User: How can an antibody grip a site that mixes exposed aromatic rings with charged side chains and open backbone? The target is a cupin from Alphaproteobacteria, possibly one domain of it.

Target: MLSFDAHFCLAAEKLFVLPGDAAVKWLPAPKTLVPGIQIARITGDPDVAGPFVLRLKFPANSFVAPHHHATAESVTVLSGALFHATGDSFDKSRGEEVKAGGFFFLPEKMSHYLWTTTETIIQVEGVGPFGVEYASPADDPSKHE

Starting Fv: VH: EVQLQESGAELMKPGASVKISCKATGYTFTKYVNEWIKQRPGHSLEWIGEILTGSGVTYYNEKVKGKVTFTADASSNTAYMQLSSLTSEDSAVYYCARTSSGKHYWGQGTTLTVSS VL: DIELTQSPATLSVTPGDSVSLSCRASQSVYTLLHWYQQKSHESPRLLIKYISTLASGIPSRFSGSGSGTDFTLSINSVETEDFGVYFCQQDGPWSSTFGGGTKLDIK

The two are predicted to dock like this:
């Protein structure tokens, strides 16, 4: 007879399969991102404790001002190209182009910024609660209403 | 110390082409954006565009589409702007600048005069 | 396209006056707004970057404020070396725009 230890609060996970891009459900991103960016939750919820996988769709000519997250993120560029740099002040000369198939890991609390010249889709993997905190509060789009 | 040295003044005929240079010293040329700005006498500053000198990526003001071409030569730490099909409206001072937290360093300006 | 509108076009003052120069953007430029001074026959000089940060060597009588679309350059007690033309600039990832300038003249 197998005993279950009450100190382990493990839920049985189910297989999730996203068979292709057509199955992605795009929604407007939260107001902490500029209008026009779309988000899809592939698995999990970035607002609560636990692992998550998101996709973000950036229109051409999107800019996200310097910001950081409470937890680390792994970013894969699925299509297009993302210009990316770290720091609290925008400096386009420090931007590195991350093309489709490219990847970067951003440690928790490390400020970064990014922009696009073409429509770009990225996947973000991490552990919540993730959050977004701008280096300058004036750059937070949710503060403009 | 950072310096941007532009080529000397140019007197050109309508329809000609000219290439203005901007030699950078005192920093790693390929780590910074090089920008070009036009100023006609009595007028405001007009952004012409920029080149990311490490990647060769360029951005141009829509108003100068087809007029200008940017290049950069990492071996000589020099950026270039070529203007083609010159008209009297191209008569201006042309500045190069290095982008780092705003426009900290400007060349001395190259005066271009286009006259029949 | 982002447009920057500076006002007034010309401001005539006496040394010792305090002045404010306006720059308005046609859409939000975040904190990517800079101010320059240009004197006759000289290259532009950076005064203020990112709305309110003084550039190195700029006197504390200069200050910047604003957010989003409305920005102000203030000069507290204008000195004779301050006369010239002042430009605002938005400098984004893809393009840049300068305002039309405000000429600060002796009254």
């Amino acid at each position: 007879m197998l005993s279950f230890d009450a100190h382990f609060c493990l839920a049985a996970e189910k297989l999730f399969v996203l068979p292709g891009d057509a199955a992605v459900k795009w929604l407007p991103a939260p107001k902490t991102l500029v209008p026009g960016i779309q988000i899809a939750r592939i698995t999990g919820d970035p607002d609560v404790a636990g692992p998550f996988v998101l996709r973000l769709k950036f229109p051409a000519n999107s800019f996200v001002a310097p910001h950081h997250h409470a937890t680390a993120e792994s970013v894969t560029v699925l299509s297009g190209a993302l210009f990316h740099a770290t720091g609290d002040s925008f400096d386009k000369s420090r931007g590195e182009e991350v093309k489709a198939g490219g990847f970067f890991f951003l440690p928790e609390k490390m400020s970064h910024y990014l922009w696009t010249t073409t429509e770009t889709i990225i996947q973000v993997e991490g552990v919540g609660p993730f959050g977004v905190e701008y280096a300058s509060p004036a750059d937070d789009p949710s503060k403009h209403e | 110390e950072v310096q941007l040295q532009e080529s000397g003044a140019e007197l050109m005929k309508p329809g000609a082409s000219v290439k203005i240079s901007c030699k950078a010293t005192g920093y790693t040329f390929t780590k910074y954006v090089n920008e070009w700005i036009k100023q006609r006498p009595g007028h405001s500053l007009e952004w012409i565009g920029e080149i990311l000198t490490g990647s060769g990526v360029t951005y141009y003001n829509e108003k100068v589409k087809g007029k200008v071409t940017f290049t950069a030569d990492a071996s000589s730490n020099t950026a270039y702007m070529q203007l083609s099909s010159l008209t009297s409206e191209d008569s201006a001072v042309y500045y190069c600048a290095r982008t780092s937290s705003g426009k900290h360093y400007w060349g001395q300006g190259t005066t271009l005069t286009v006259s029949s | 396209d982002i447009e920057l509108t500076q006002s007034p076009a010309t401001l005539s003052v006496t040394p010792g006056d305090s002045v404010s120069l306006s720059c308005r953007a046609s859409q939000s430029v975040y904190t990517l707004l800079h101010w320059y001074q240009q004197k006759s026959h000289e290259s532009p000089r950076l005064l203020i970057k990112y709305i309110s940060t003084l550039a190195s060597g700029i006197p504390s009588r200069f200050s910047g404020s604003g957010s989003g679309t409305d920005f102000t350059l203030s000069i507290n007690s204008v000195e004779t070396e301050d006369f010239g033309v002042y430009f605002c600039q938005q400098d984004g990832p893809w393009s840049s725009t300068f305002g039309g300038g405000t000429k600060l003249d002796i009254k």

Expert: It must cover the rings while finding partners for the polar groups it takes out of water. All structures and binding effects here come from a prediction model, not a laboratory test. Antibody residues are marked heavy or light and numbered sequentially along each chain.

Initially, heavy E50 and light D91 form salt bridges with target K92. Light L32, P93 and W94 cover a patch made of target F63, F90 and W115, while light T31 hydrogen-bonds to target D139. This is the first baseline.

User: What happens with heavy F29→S, heavy G102→N and light W94→T?

Expert: The variant is predicted to strengthen binding and becomes the baseline. Light T94 trades tryptophan's broad packing for a hydrogen bond to target N61. The backbone of heavy N102 now bonds to target D91, and heavy Y59 gains hydrogen bonds to target W115 and T117. Heavy position 29 stays out of contact. Polar pairing may repay the lost packing, but no substitution can be credited alone.

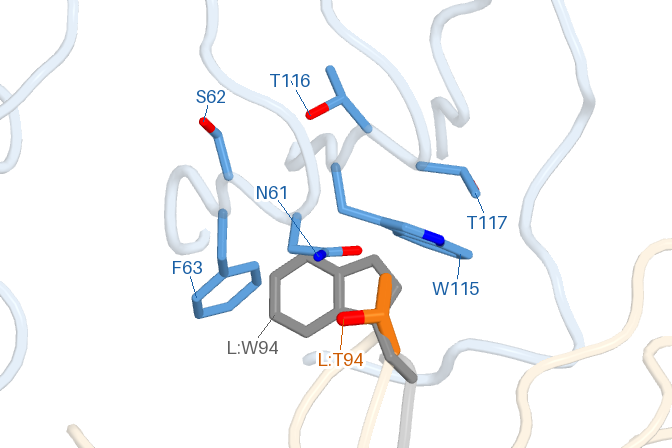
Light W94→T near target N61, F63 and W115, with the old side chain gray, the new one orange and target residues blue. Here and below, any dashes link polar atoms that lie close in one sampled model; the text goes by what most predictions agree on, which may be fewer bonds.

User: And heavy Y59→F with light D91→S?

Expert: This pair is predicted to be very harmful. Heavy F59 still rests against target T117 but lacks the hydroxyl for hydrogen bonding, and light S91 gives up the salt bridge to target K92. Either polar loss could be responsible.

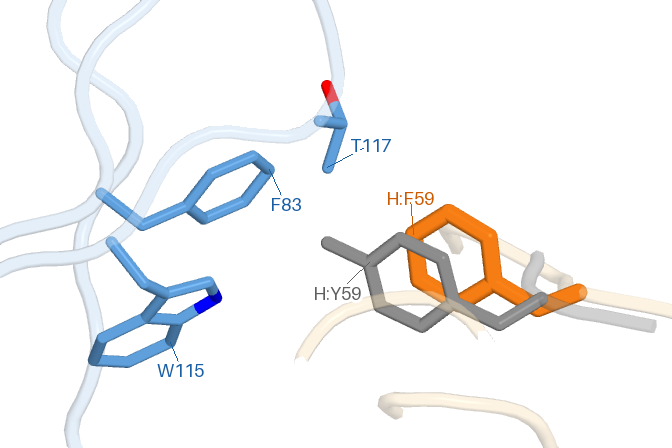
Heavy Y59→F beside target F83, W115 and T117.

User: What about heavy E50→V, L52→D and S55→R?

Expert: The variant underperforms badly in silico. Heavy V50 loses the salt bridge to target K92, although heavy E35 steps in. Heavy D52 finds no partner, and heavy R55 leaves target F83 for the backbone of target K92 and G95. Heavy Y59 also loses its hydrogen bonds, suggesting that the CDR-H2 loop sits less well.

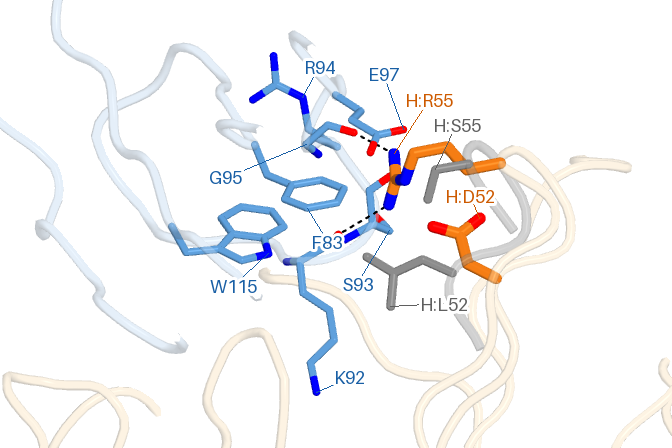
Heavy S55→R and L52→D near target F83, K92 and G95.

User: How do heavy V57→T and S101→N fare?

Expert: Together they are predicted to be helpful, and both enter the baseline. Heavy T57, shaped much like valine, stays against target F83. Where serine only grazes target D91 and S93, heavy N101 hydrogen-bonds to them through its backbone, perhaps reflecting a better-placed CDR-H3. Heavy K31 also gains a bond to the backbone of target G95.

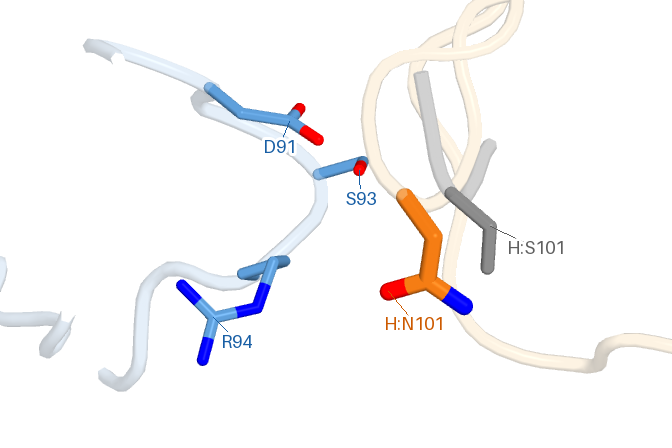
Heavy S101→N beside target D91, S93 and R94.

User: What follows from heavy T57→F and light G92→Y?

Expert: Binding is predicted to weaken sharply. Heavy F57 reaches beyond target F83 to E97 and T117, and light Y92 meets target F63. However, the backbone bond from light position 92 to target K92 disappears, as do the bonds to target S93 and G95. The added bulk may displace the loops.

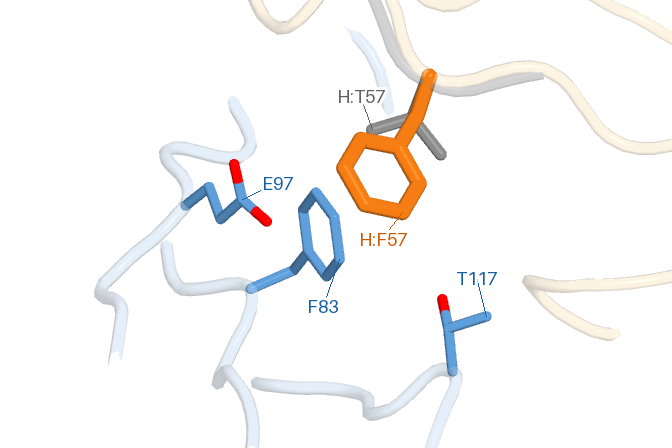
Heavy T57→F among target F83, E97 and T117.

User: And heavy S100→V with light Y50→S?

Expert: This variant outperforms the baseline in silico and replaces it. Heavy V100, like the serine, only brushes the target. Light S50 gives up tyrosine's packing against target S89 and F90 and its bond to the F90 backbone. The contacts don't explain the gain.

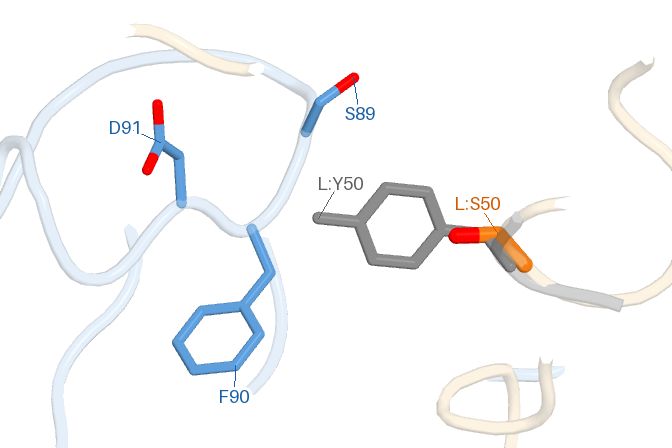
Light Y50→S near target S89, F90 and D91.

User: What do heavy T57→D and N102→Y do?

Expert: They are predicted to weaken binding greatly. Heavy Y102 keeps the backbone bond to target D91 and adds contacts with target S89 and R94. But heavy D57 abandons target F83 and puts a negative charge near target E97, while heavy Y59 loses its hydrogen bonds. Repulsion plausibly contributes.

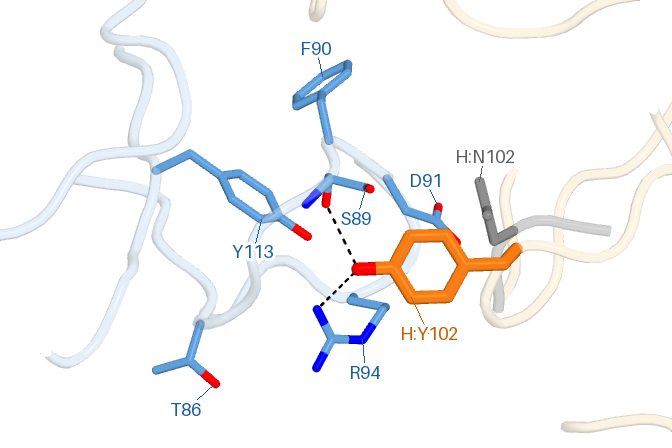
Heavy N102→Y beside target S89, D91 and R94.

User: How about heavy E50→T and N101→Y?

Expert: These are predicted to be harmless but bring no clear gain, so the baseline stands. Heavy E35 takes over the salt bridge from heavy E50 to target K92, suggesting that either acid can serve. Heavy Y101 preserves the backbone bond to target S93 and leans against target R94.

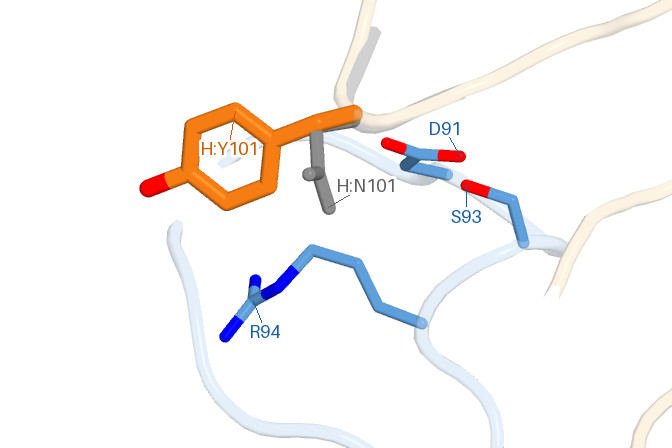
Heavy N101→Y near target D91, S93 and R94.

User: What comes of heavy L52→I and light I51→S?

Expert: In silico, the variant underperforms by a wide margin. Heavy position 52 shifts from target W115 to S93, and light position 51 loses a faint contact with target A138. Heavy K31 lets go of target R94 and G95. Isoleucine branches next to the backbone and might disturb the loop, though either substitution could be at fault.

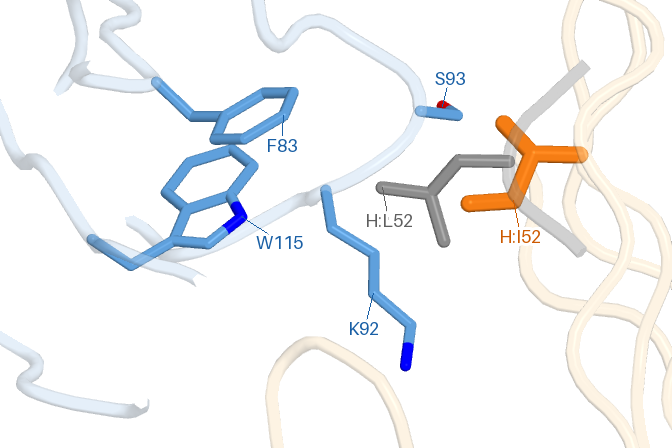
Heavy L52→I among target K92, S93 and W115.

User: And heavy L52→H with V100→I?

Expert: Predicted binding is about unchanged, and neither is kept. Heavy H52 lies against target K92 instead of W115, so leucine's contact there seems dispensable. Heavy I100 skims target S93 just as valine does.

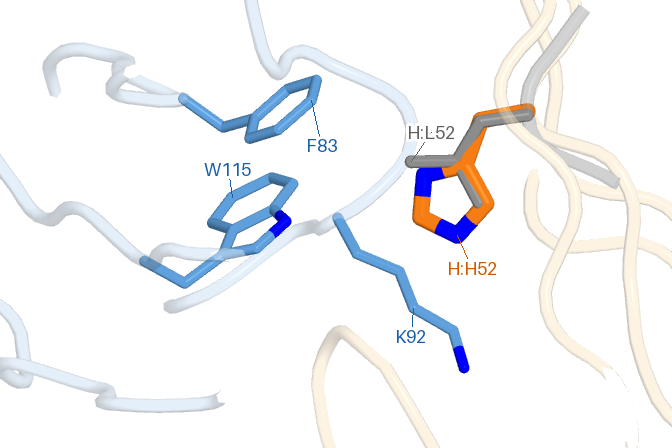
Heavy L52→H near target F83, K92 and W115.

User: What about heavy L52→K and light L32→P?

Expert: The pair is predicted to be harmful. Heavy K52 exchanges packing on target W115 for a bond to the target K92 backbone, and heavy T57 leaves target F83. Light P32 retains leucine's partners, target F63 and F90. Proline's rigid backbone or the meeting of like-charged lysines might carry the cost.

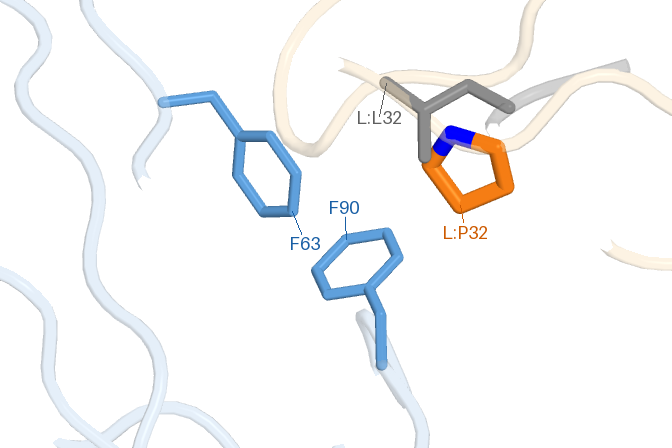
Light L32→P beside target F63 and F90.

User: How do light Y30→L, G92→W and P93→W turn out?

Expert: They are predicted to be severely harmful. The complex cannot be placed reliably, so the new contacts are unknown. In the baseline, light Y30 lies against target V34, D139, P141 and H144, while light G92 and P93 bond to target K92 through their backbones. Adjacent tryptophans may not fit that close approach.

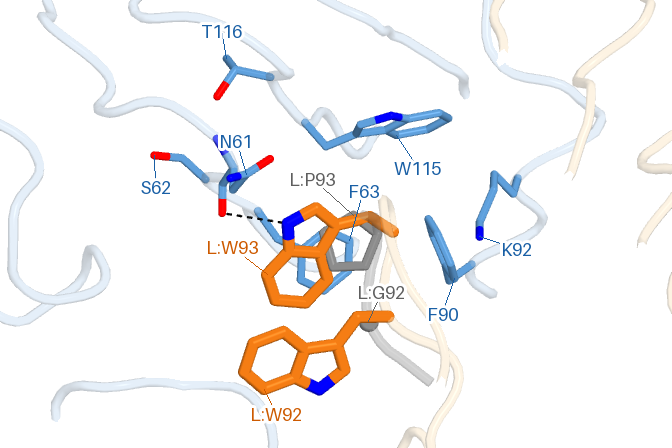
Light P93→W and G92→W with target F63, F90, K92 and W115.

User: And heavy Y59→W with V100→T?

Expert: This variant underperforms in silico. Heavy W59 reaches target F83 and still bonds to target T117, but no longer to target W115. Heavy T100 remains marginal to the interface. Tyrosine may suit this polar spot better, though the variant doesn't isolate it.

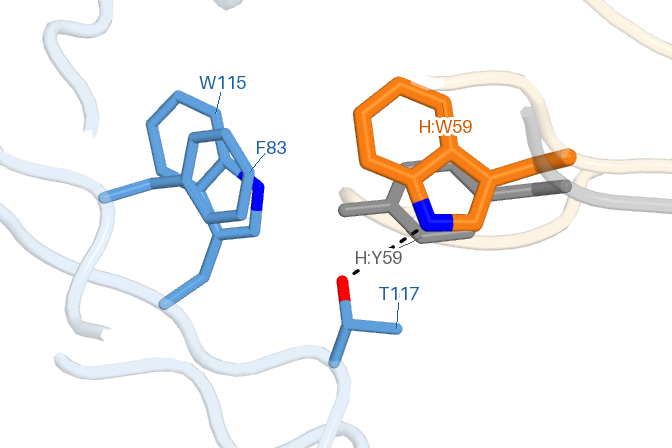
Heavy Y59→W near target F83, W115 and T117.

User: What happens with heavy L52→V and N101→W?

Expert: They are predicted to weaken binding substantially. Heavy V52 withdraws from target W115 and hardly reaches target K92. Heavy W101 loses the backbone bond to target S93, and heavy K31 releases target R94 and G95. Since tyrosine is tolerated at heavy position 101, an aromatic ring as such is unlikely to be the problem.

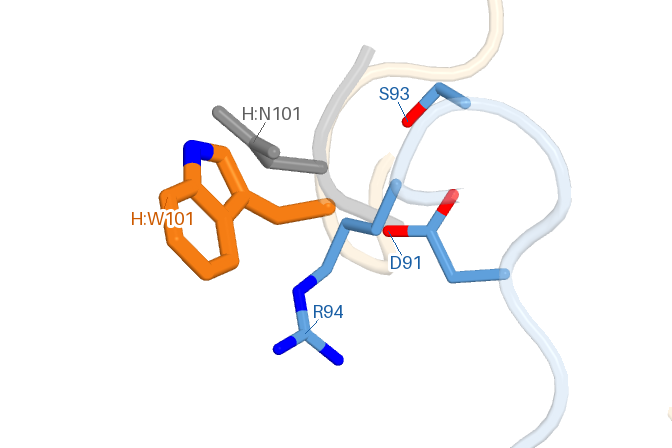
Heavy N101→W with target D91, S93 and R94.

User: How about heavy L52→I, heavy V100→T and light Y30→F?

Expert: The combination is predicted to be strongly harmful. Light F30 keeps target V34 and D139 and gains F63, but loses P141 and H144. Heavy I52 moves from target W115 to K92, heavy T100 makes no lasting contact, and heavy K31 again loses target R94 and G95. The causes can't be separated.

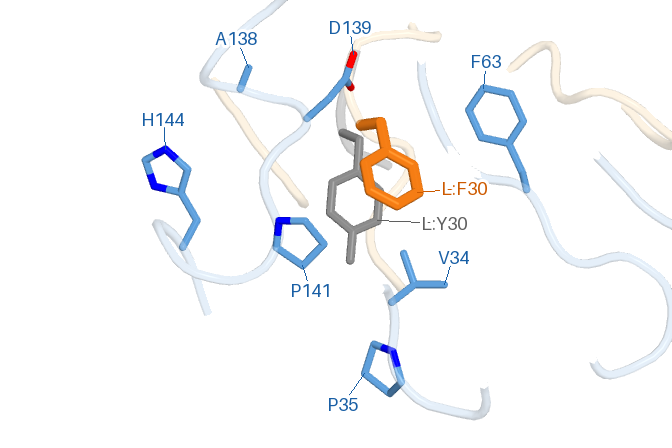
Light Y30→F among target V34, F63, D139, P141 and H144.

User: And heavy N101→Y with light P93→K?

Expert: The variant underperforms heavily in silico, with no trustworthy arrangement from which to read contacts. Heavy N101→Y appears in an earlier harmless variant, so suspicion falls on light K93. It puts a flexible, charged chain where proline nestles against target F63 and W115.

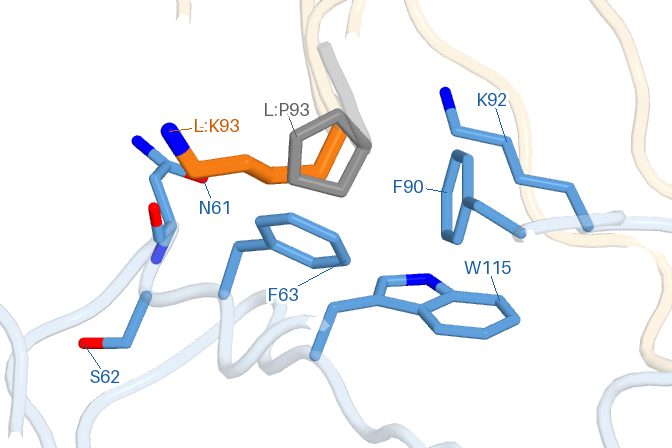
Light P93→K with target F63, K92 and W115.

User: What do heavy T57→I, V100→P and N102→G do?

Expert: Binding is predicted to weaken markedly. Heavy I57 stays on target F83, but heavy P100 loses valine's faint contact, and heavy G102 drops the backbone bond to target D91. Heavy N101 also loses its bond to target S93. Proline and glycine probably reshape CDR-H3.

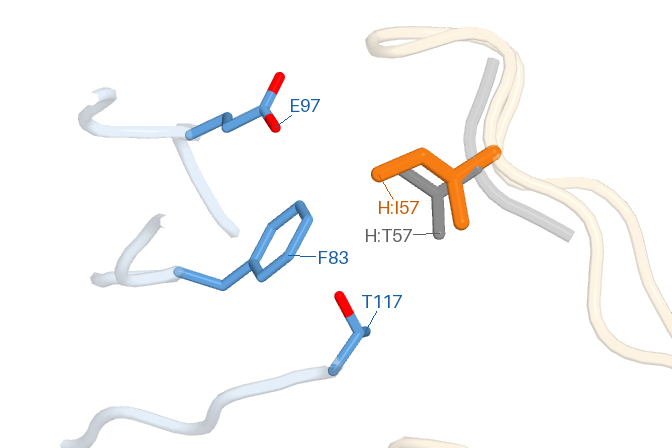
Heavy T57→I beside target F83, E97 and T117.

User: Which design is best overall?

Expert: It carries heavy F29→S, V57→T, S100→V, S101→N and G102→N, with light Y50→S and W94→T. It far outperforms the starting Fv in silico, and its interface is modelled with confidence.

Final Fv: VH: EVQLQESGAELMKPGASVKISCKATGYTSTKYVNEWIKQRPGHSLEWIGEILTGSGTTYYNEKVKGKVTFTADASSNTAYMQLSSLTSEDSAVYYCARTVNNKHYWGQGTTLTVSS VL: DIELTQSPATLSVTPGDSVSLSCRASQSVYTLLHWYQQKSHESPRLLIKSISTLASGIPSRFSGSGSGTDFTLSINSVETEDFGVYFCQQDGPTSSTFGGGTKLDIK

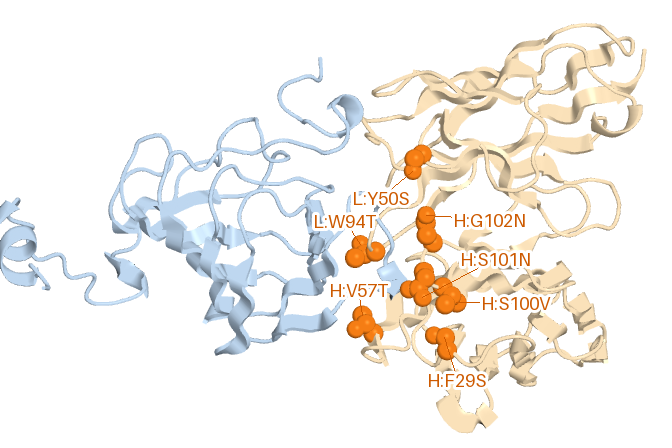
The final complex, with the target pale blue, the antibody pale orange and side chains that differ from the start as orange spheres.

User: So what does this target want from a binder?

Expert: The predictions favor surrounding target K92 with acids, light D91 plus heavy E50 or E35, and with the backbone of a compact light G92 and P93 turn. Nonpolar light L32 and P93 cover target F63, F90 and W115. Small, polar light T94 pairs with target N61, and light Y30 and T31 hold the region around target D139.

On the heavy chain, they favor Y59 hydrogen-bonding to target W115 and T117, and a small neutral residue such as T57 against target F83. Heavy N101 and N102 present their backbones to target S93 and D91, while heavy K31 engages target R94, G95 and E96.

They disfavor an acid near target E97, bulk or charge at light positions 92 and 93, isoleucine or valine at heavy position 52, and proline at heavy 100 with glycine at 102. Because every variant combines substitutions, these preferences remain inferences.